# Comparing minibinder variants against a Streptomyces STAS domain-containing protein

The target is a STAS domain-containing protein from Streptomyces.

Target sequence: MDEPVTPSFGTGPHTVRLALTGDLDYDSCAELLERVRRALDDGGEVQELHLDCRELGLVDSMGLSTLLQIHRSACRDGIALHLADVGPALRRLLELTGTYEYLTTPRQYEPPAESGHGRS

Starting binder: SLNKIVSEQIGMVYQLVEALGRITGKEHRVERAKRKVEKIDKEAREMIRNGESEKSIKRMMRKKLMEVILNL

All structures and changes in binding described here are computed predictions, and none has been checked by experiment.

## Binder helices 1 and 3

Relative to the parent sequence (the best design so far), a candidate with histidine in place of Leu16 and glutamate in place of Met66 seems to disfavor complex formation. The starting binder has no reliable docked model, so there are no contacts to compare. Both mutations, in helices 1 and 3 respectively, make a hydrophobic position polar, which may cost packing.

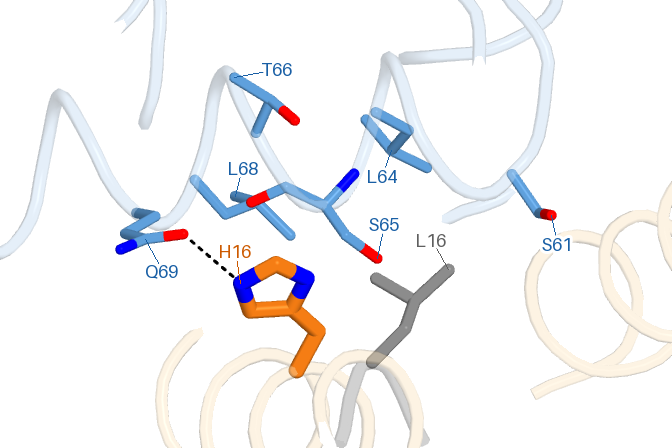
Histidine (orange) in place of binder Leu16 (gray), with target residues in blue, including Ser61, Leu64 and Ser65. These views use one predicted model apiece and draw its polar contacts as dashes; the description keeps to bonds found in a majority of the models.

Scoring glutamine in place of Leu16 with asparagine in place of Arg62 suggests poorer binding. Again the complex is too uncertain to read. Losing a hydrophobic side chain on helix 1 or a positive charge on helix 3 could be responsible.

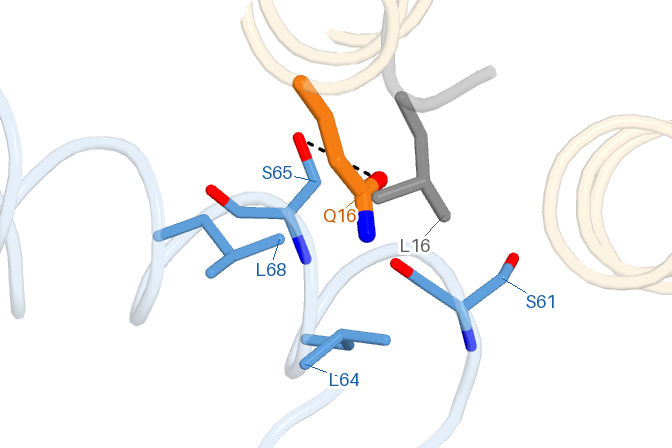
Glutamine in place of binder Leu16, with target Ser61, Leu64, Ser65 and Leu68.

The short version for phenylalanine in place of Leu20, threonine in place of Ile23 and alanine in place of Leu70: likely worse binding. No dependable contacts explain it. The candidate adds bulk at one helix 1 position while trimming hydrophobic surface near the ends of helices 1 and 3.

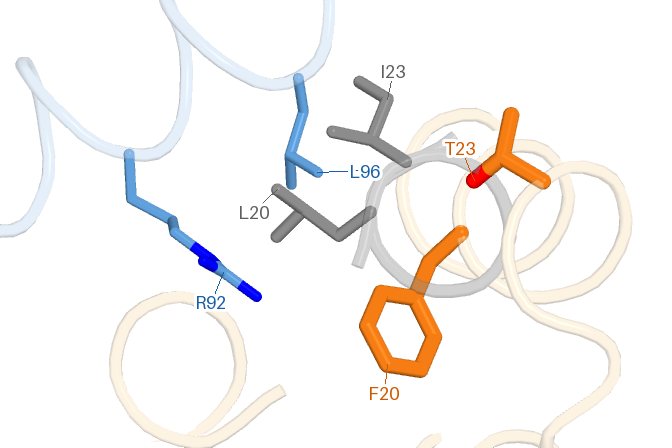
Phenylalanine and threonine in place of binder Leu20 and Ile23, with target Arg92 and Leu96 and the old binder overlaid on the new pose.

With proline in place of Leu20, methionine in place of Arg62 and phenylalanine in place of Leu70, the binder is predicted to bind more weakly. Its placement remains unresolved, though proline lacks a backbone NH and could well distort helix 1. The starting binder remains the parent sequence.

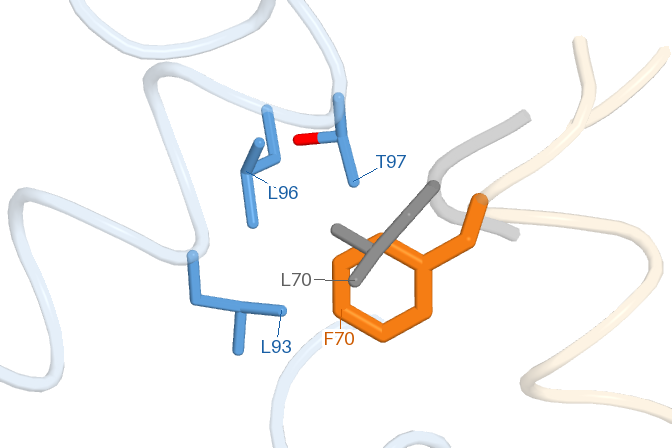
Phenylalanine in place of binder Leu70, with target Leu93, Leu96 and Thr97.

## The binder's N-terminus

Relative to the parent sequence, proline in place of Lys4 with methionine in place of Ile5 seems to favor complex formation strongly. The binder now settles into a defined position, with Met5 against target Tyr26 and Pro4 making no lasting target contact. Flexible, sulfur-containing methionine suits an aromatic ring, while proline is often comfortable in a helix's first turn, so either could contribute. Both mutations are carried forward.

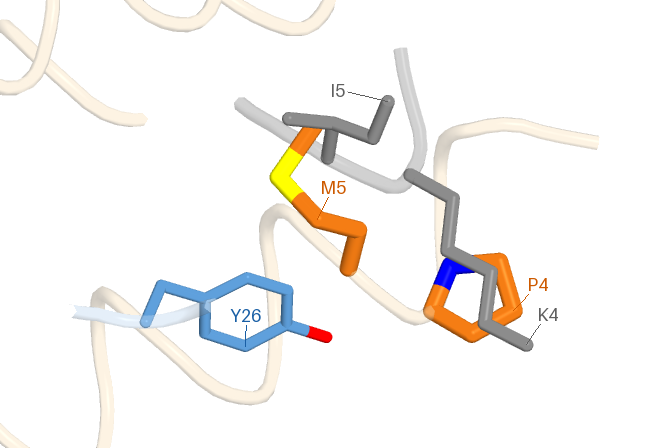
Proline and methionine in place of binder Lys4 and Ile5, with target Tyr26.

## Helix 3 and the far end of helix 1

Scoring leucine in place of Ala19 with phenylalanine in place of Leu70 suggests much poorer binding. In the parent sequence, Ala19 grazes target Leu68 and Leu70 rests on target Leu96, whereas the candidate has no clear binding mode. Both replacements are hydrophobic but larger, so crowding is a plausible cause.

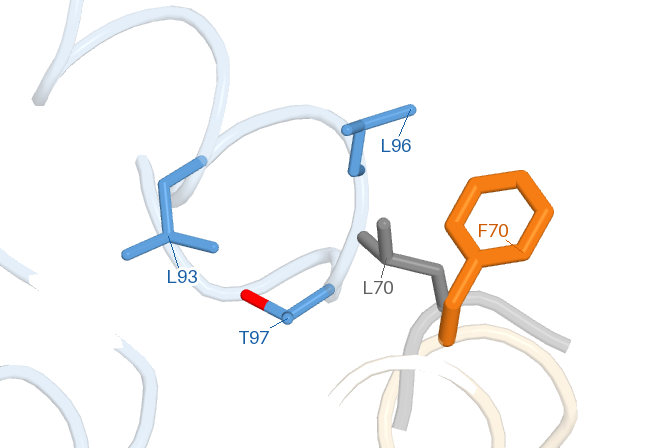
Phenylalanine in place of binder Leu70, shown with target Leu93, Leu96 and Thr97.

The short version for arginine in place of Lys58 and glutamine in place of Ile69: likely much worse binding. On the parent's helix 3, Lys58 forms a salt bridge with target Asp27, and Ile69 sits against target Ser61 and Thr97. The candidate cannot be placed reliably. Arginine preserves the charge, which makes the polar glutamine the likelier cause.

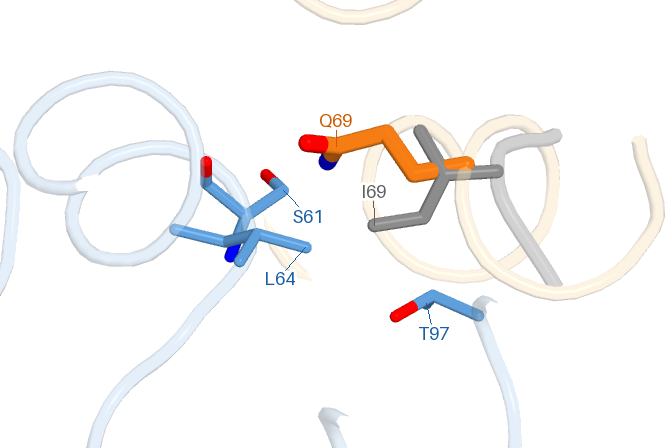
Glutamine in place of binder Ile69, overlaid on the parent's pose, with target Ser61, Leu64 and Thr97.

With leucine in place of Met5, methionine in place of Ile23 and leucine in place of Ile69, the binder is expected to bind far more weakly. The parent sequence uses these positions to cover target Tyr26, Leu68 and Tyr102, and Ser61 and Thr97, respectively, but the candidate has no settled interface. All three remain hydrophobic, so shape apparently matters, perhaps the branching of isoleucine close to the backbone.

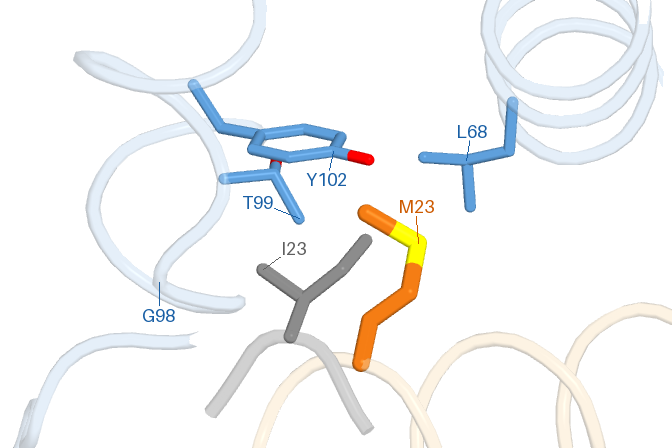
Methionine in place of binder Ile23, with target Leu68, Gly98, Thr99 and Tyr102.

Relative to the parent sequence, leucine in place of Met5, arginine in place of Ile23 and serine in place of Leu65 seem to disfavor complex formation sharply. The docking becomes uncertain. Arginine would bring a charge to where Ile23 meets target Leu68 and Tyr102, a probable mismatch. Binder Leu65 only brushes target Ser61 and Met62, although it might also support the binder's fold.

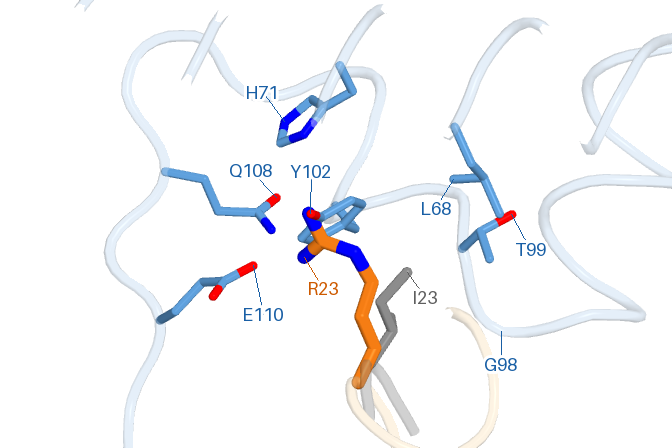
Arginine in place of binder Ile23, overlaid on the parent's pose, with target residues including Leu68, Thr99 and Tyr102.

Scoring phenylalanine in place of Leu65 with lysine in place of Ile69 suggests far poorer binding. No trustworthy complex emerges. Burying lysine where Ile69 meets target Ser61 and Thr97 could be costly, and a ring may not fit where Leu65 skims target Ser61 and Met62. The parent sequence stays as it is.

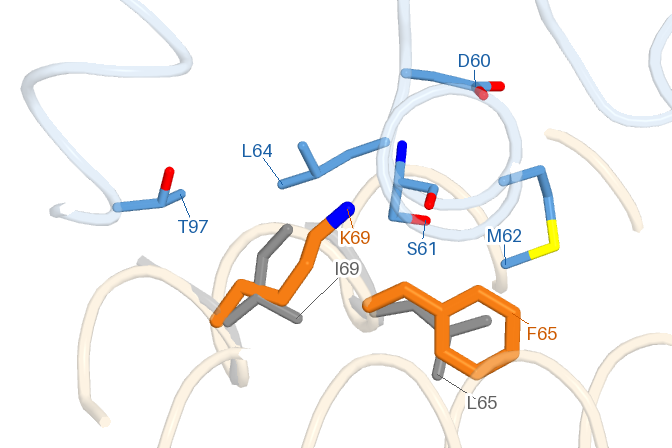
Phenylalanine and lysine in place of binder Leu65 and Ile69, overlaid on the parent's pose, with target residues including Ser61, Met62 and Thr97.

## Around target Met62 and Asp60

The short version for methionine in place of Gln9, arginine in place of Met12 and alanine in place of Val13, all in helix 1: likely much better binding. Met9 lies against target Tyr26 and Met62 as glutamine does, but is a more hydrophobic partner for them. Arg12 keeps the contact with target Met62, giving up the packing against target Cys29 and a backbone hydrogen bond to target Ser65. Ala13 hardly reaches target Met62, which valine contacts directly, and binder Glu54 ends up near the similarly charged target Asp27.

Since the other contact changes look like losses, Met9 is an appealing explanation, but no candidate isolates it. All three mutations join the parent sequence.

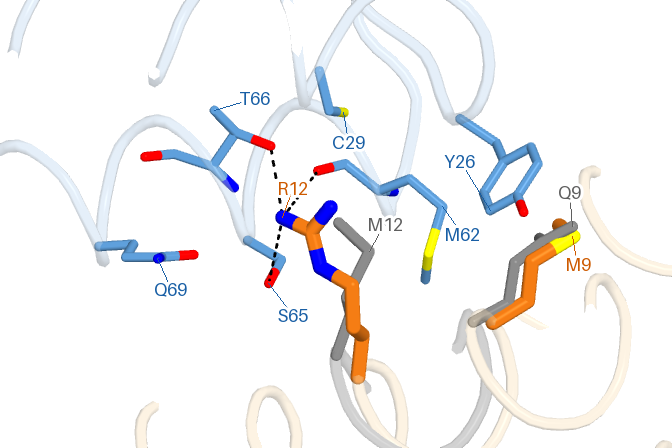
Methionine and arginine in place of binder Gln9 and Met12, with target residues including Tyr26, Cys29, Met62 and Ser65.

With methionine in place of Arg12, glutamate in place of Lys36 and glutamine in place of Arg62, the binder is predicted to bind much more weakly. The model loses its defined interface. In the parent sequence, Arg12 touches target Met62, and Lys36 on helix 2 has no consistent target partner. Binder Arg62 lies against target Asp60 and forms a salt bridge with it. Neutral glutamine cannot replace that bridge, which may explain the drop.

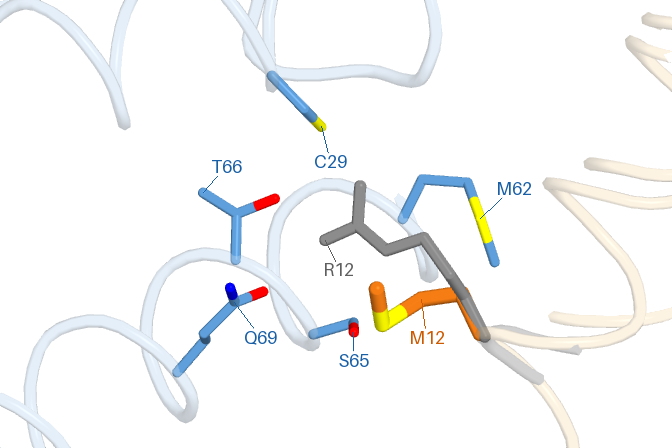
Methionine in place of binder Arg12, overlaid on the parent's pose, with target residues including Cys29, Met62 and Ser65.

Relative to the parent sequence, aspartate in place of Glu8 with methionine in place of Arg12 seems to leave complex formation about the same. Asp8 keeps glutamate's hydrogen bond and packing with target Tyr26. Met12 extends beyond target Met62 to Tyr26, Cys29 and Ser65, regaining the backbone hydrogen bond to that serine. The added contacts bring no evident net benefit, and neither mutation is kept. This also argues against Met12 alone causing the previous drop.

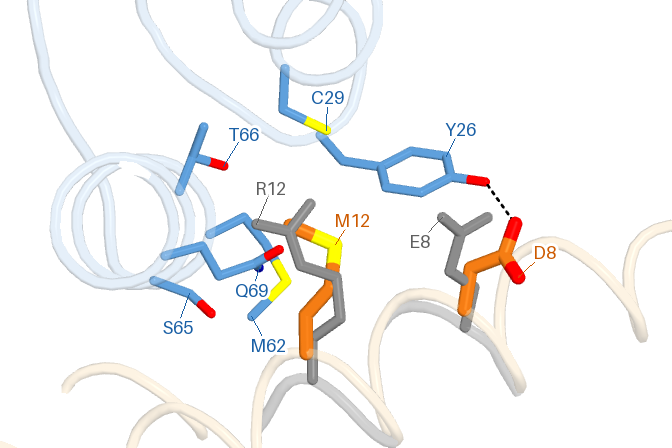
Aspartate and methionine in place of binder Glu8 and Arg12, with target residues including Tyr26, Cys29, Met62 and Ser65.

Scoring arginine in place of Met9 with lysine in place of Arg62 suggests much poorer binding. The candidate has no convincing docked arrangement. Arginine would put a charge where Met9 meets target Tyr26 and Met62. Lysine stays positive, but lacks arginine's flat guanidinium group for pairing with target Asp60. Either change could matter.

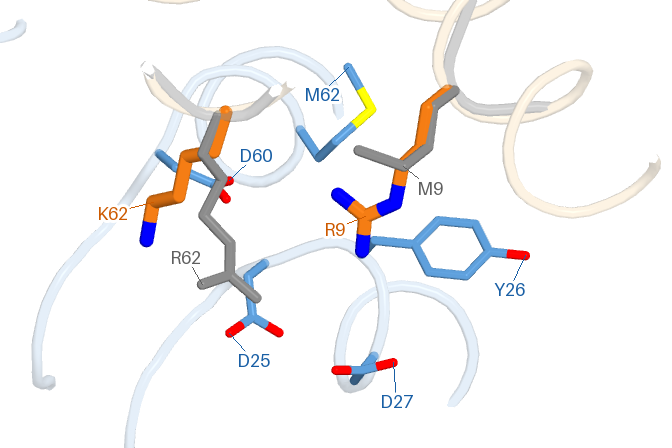
Arginine and lysine in place of binder Met9 and Arg62, overlaid on the parent's pose, with target residues including Tyr26, Asp60 and Met62.

## Along helix 1, from target Tyr26 to Arg72

The short version for tyrosine in place of both Met9 and Arg12, plus phenylalanine in place of Ala19: likely worse binding. Tyr9 still meets target Tyr26 and Met62 and adds a hydrogen bond to target Asp60, while Tyr12 reaches target Gln69 as well as Met62. Phe19 trades alanine's faint contact with target Arg72 for packing against target Leu68 and Tyr102. However, binder Ile23 loses its contacts with target Leu68 and Thr99, so the new rings may displace packing that fits better.

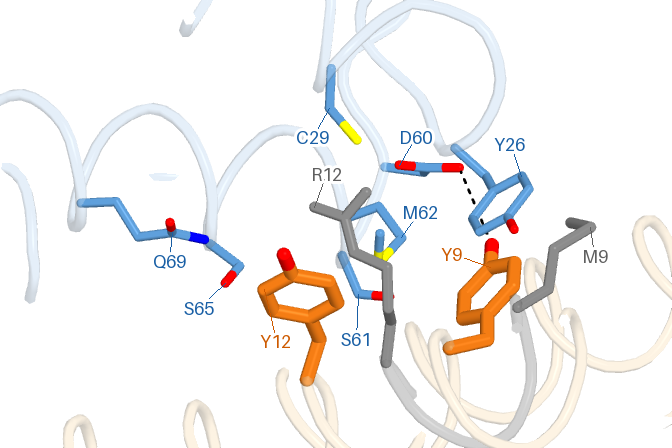
Tyrosines in place of binder Met9 and Arg12, with target residues including Tyr26, Asp60, Met62 and Gln69.

With leucine in place of Met5 and glutamate in place of both Ala19 and Lys36, the binder is expected to bind about as strongly as before. Leu5 takes over the contact with target Tyr26, and position 36 still has no stable target partner. Where alanine only nears target Arg72, Glu19 forms a salt bridge with it and leans on target Leu68. Binder Arg22 also no longer sits beside that positive target residue.

These contacts look helpful, so they do not explain the flat result, and the parent sequence is retained. The tolerance of Leu5 and Glu36 here suggests that their companion mutations account for the earlier losses.

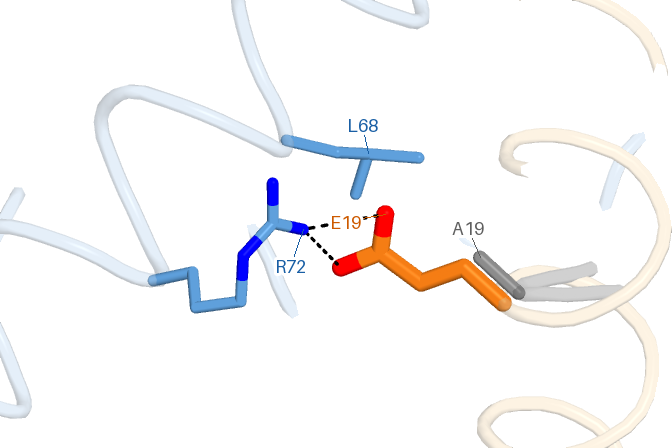
Glutamate in place of binder Ala19, with target Leu68 and Arg72.

Relative to the parent sequence, phenylalanine in place of Pro4 with glycine in place of Ala44 seems to leave complex formation essentially unaffected. Phe4 gains only a glancing contact with target Tyr26, and position 44 in helix 2 has no persistent target contact either way. Neither mutation is kept. Proline appears dispensable, which points toward position 5 in the earlier gain, although removing Lys4 could also have helped.

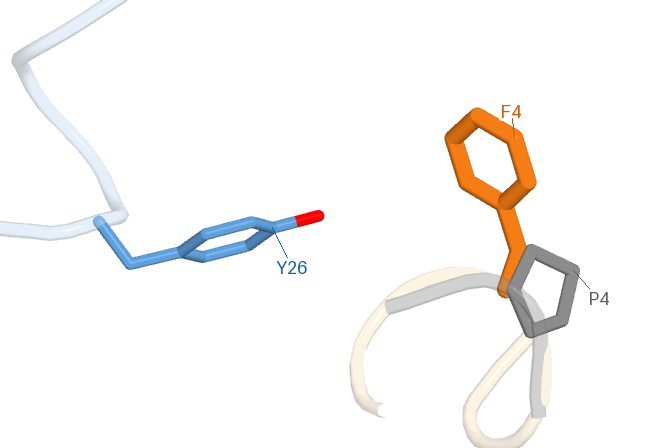
Phenylalanine in place of binder Pro4, with target Tyr26.

## The whole interface

The best design has proline in place of Lys4, methionine in place of both Ile5 and Gln9, arginine in place of Met12 and alanine in place of Val13. It is predicted to bind far better than the start, and its interface is modelled with confidence.

Final binder: SLNPMVSEMIGRAYQLVEALGRITGKEHRVERAKRKVEKIDKEAREMIRNGESEKSIKRMMRKKLMEVILNL

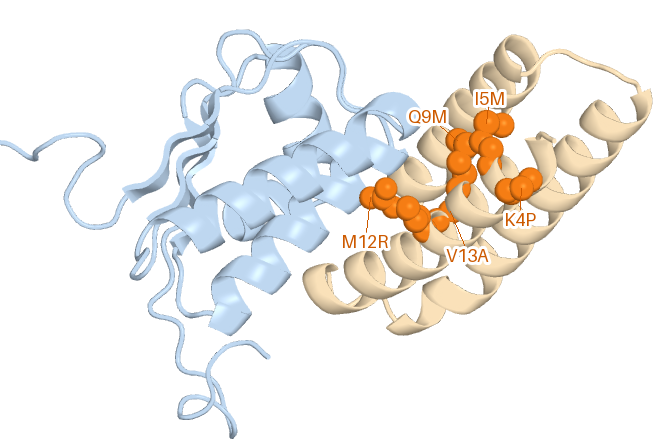
The final complex, with the target pale blue, the binder pale orange and side chains that differ from the start as orange spheres.

The predictions favor a hydrophobic stripe along binder helix 1: methionine or leucine at position 5 against target Tyr26, Met9 against target Tyr26 and Met62, Leu16 against target Ser61, Leu64 and Ser65, and Ile23 against target Leu68, Thr99 and Tyr102. Beside it, either acidic residue at position 8 can hydrogen bond to target Tyr26, and position 12 appears to accept arginine or methionine.

On helix 3, they favor Lys58 and Arg62 opposite target Asp27 and Asp60, followed by Met66, Ile69 and Leu70 against target Leu93, Thr97 and Leu96, respectively.

They disfavor polar or charged side chains at the hydrophobic positions, replacing Arg62, proline well inside helix 1, and added bulk that may disturb existing packing. Even hydrophobic replacements for Ile23, Ile69 or Leu70 occur only in candidates predicted to bind worse. Because every candidate combines mutations, these preferences for individual positions remain inferences.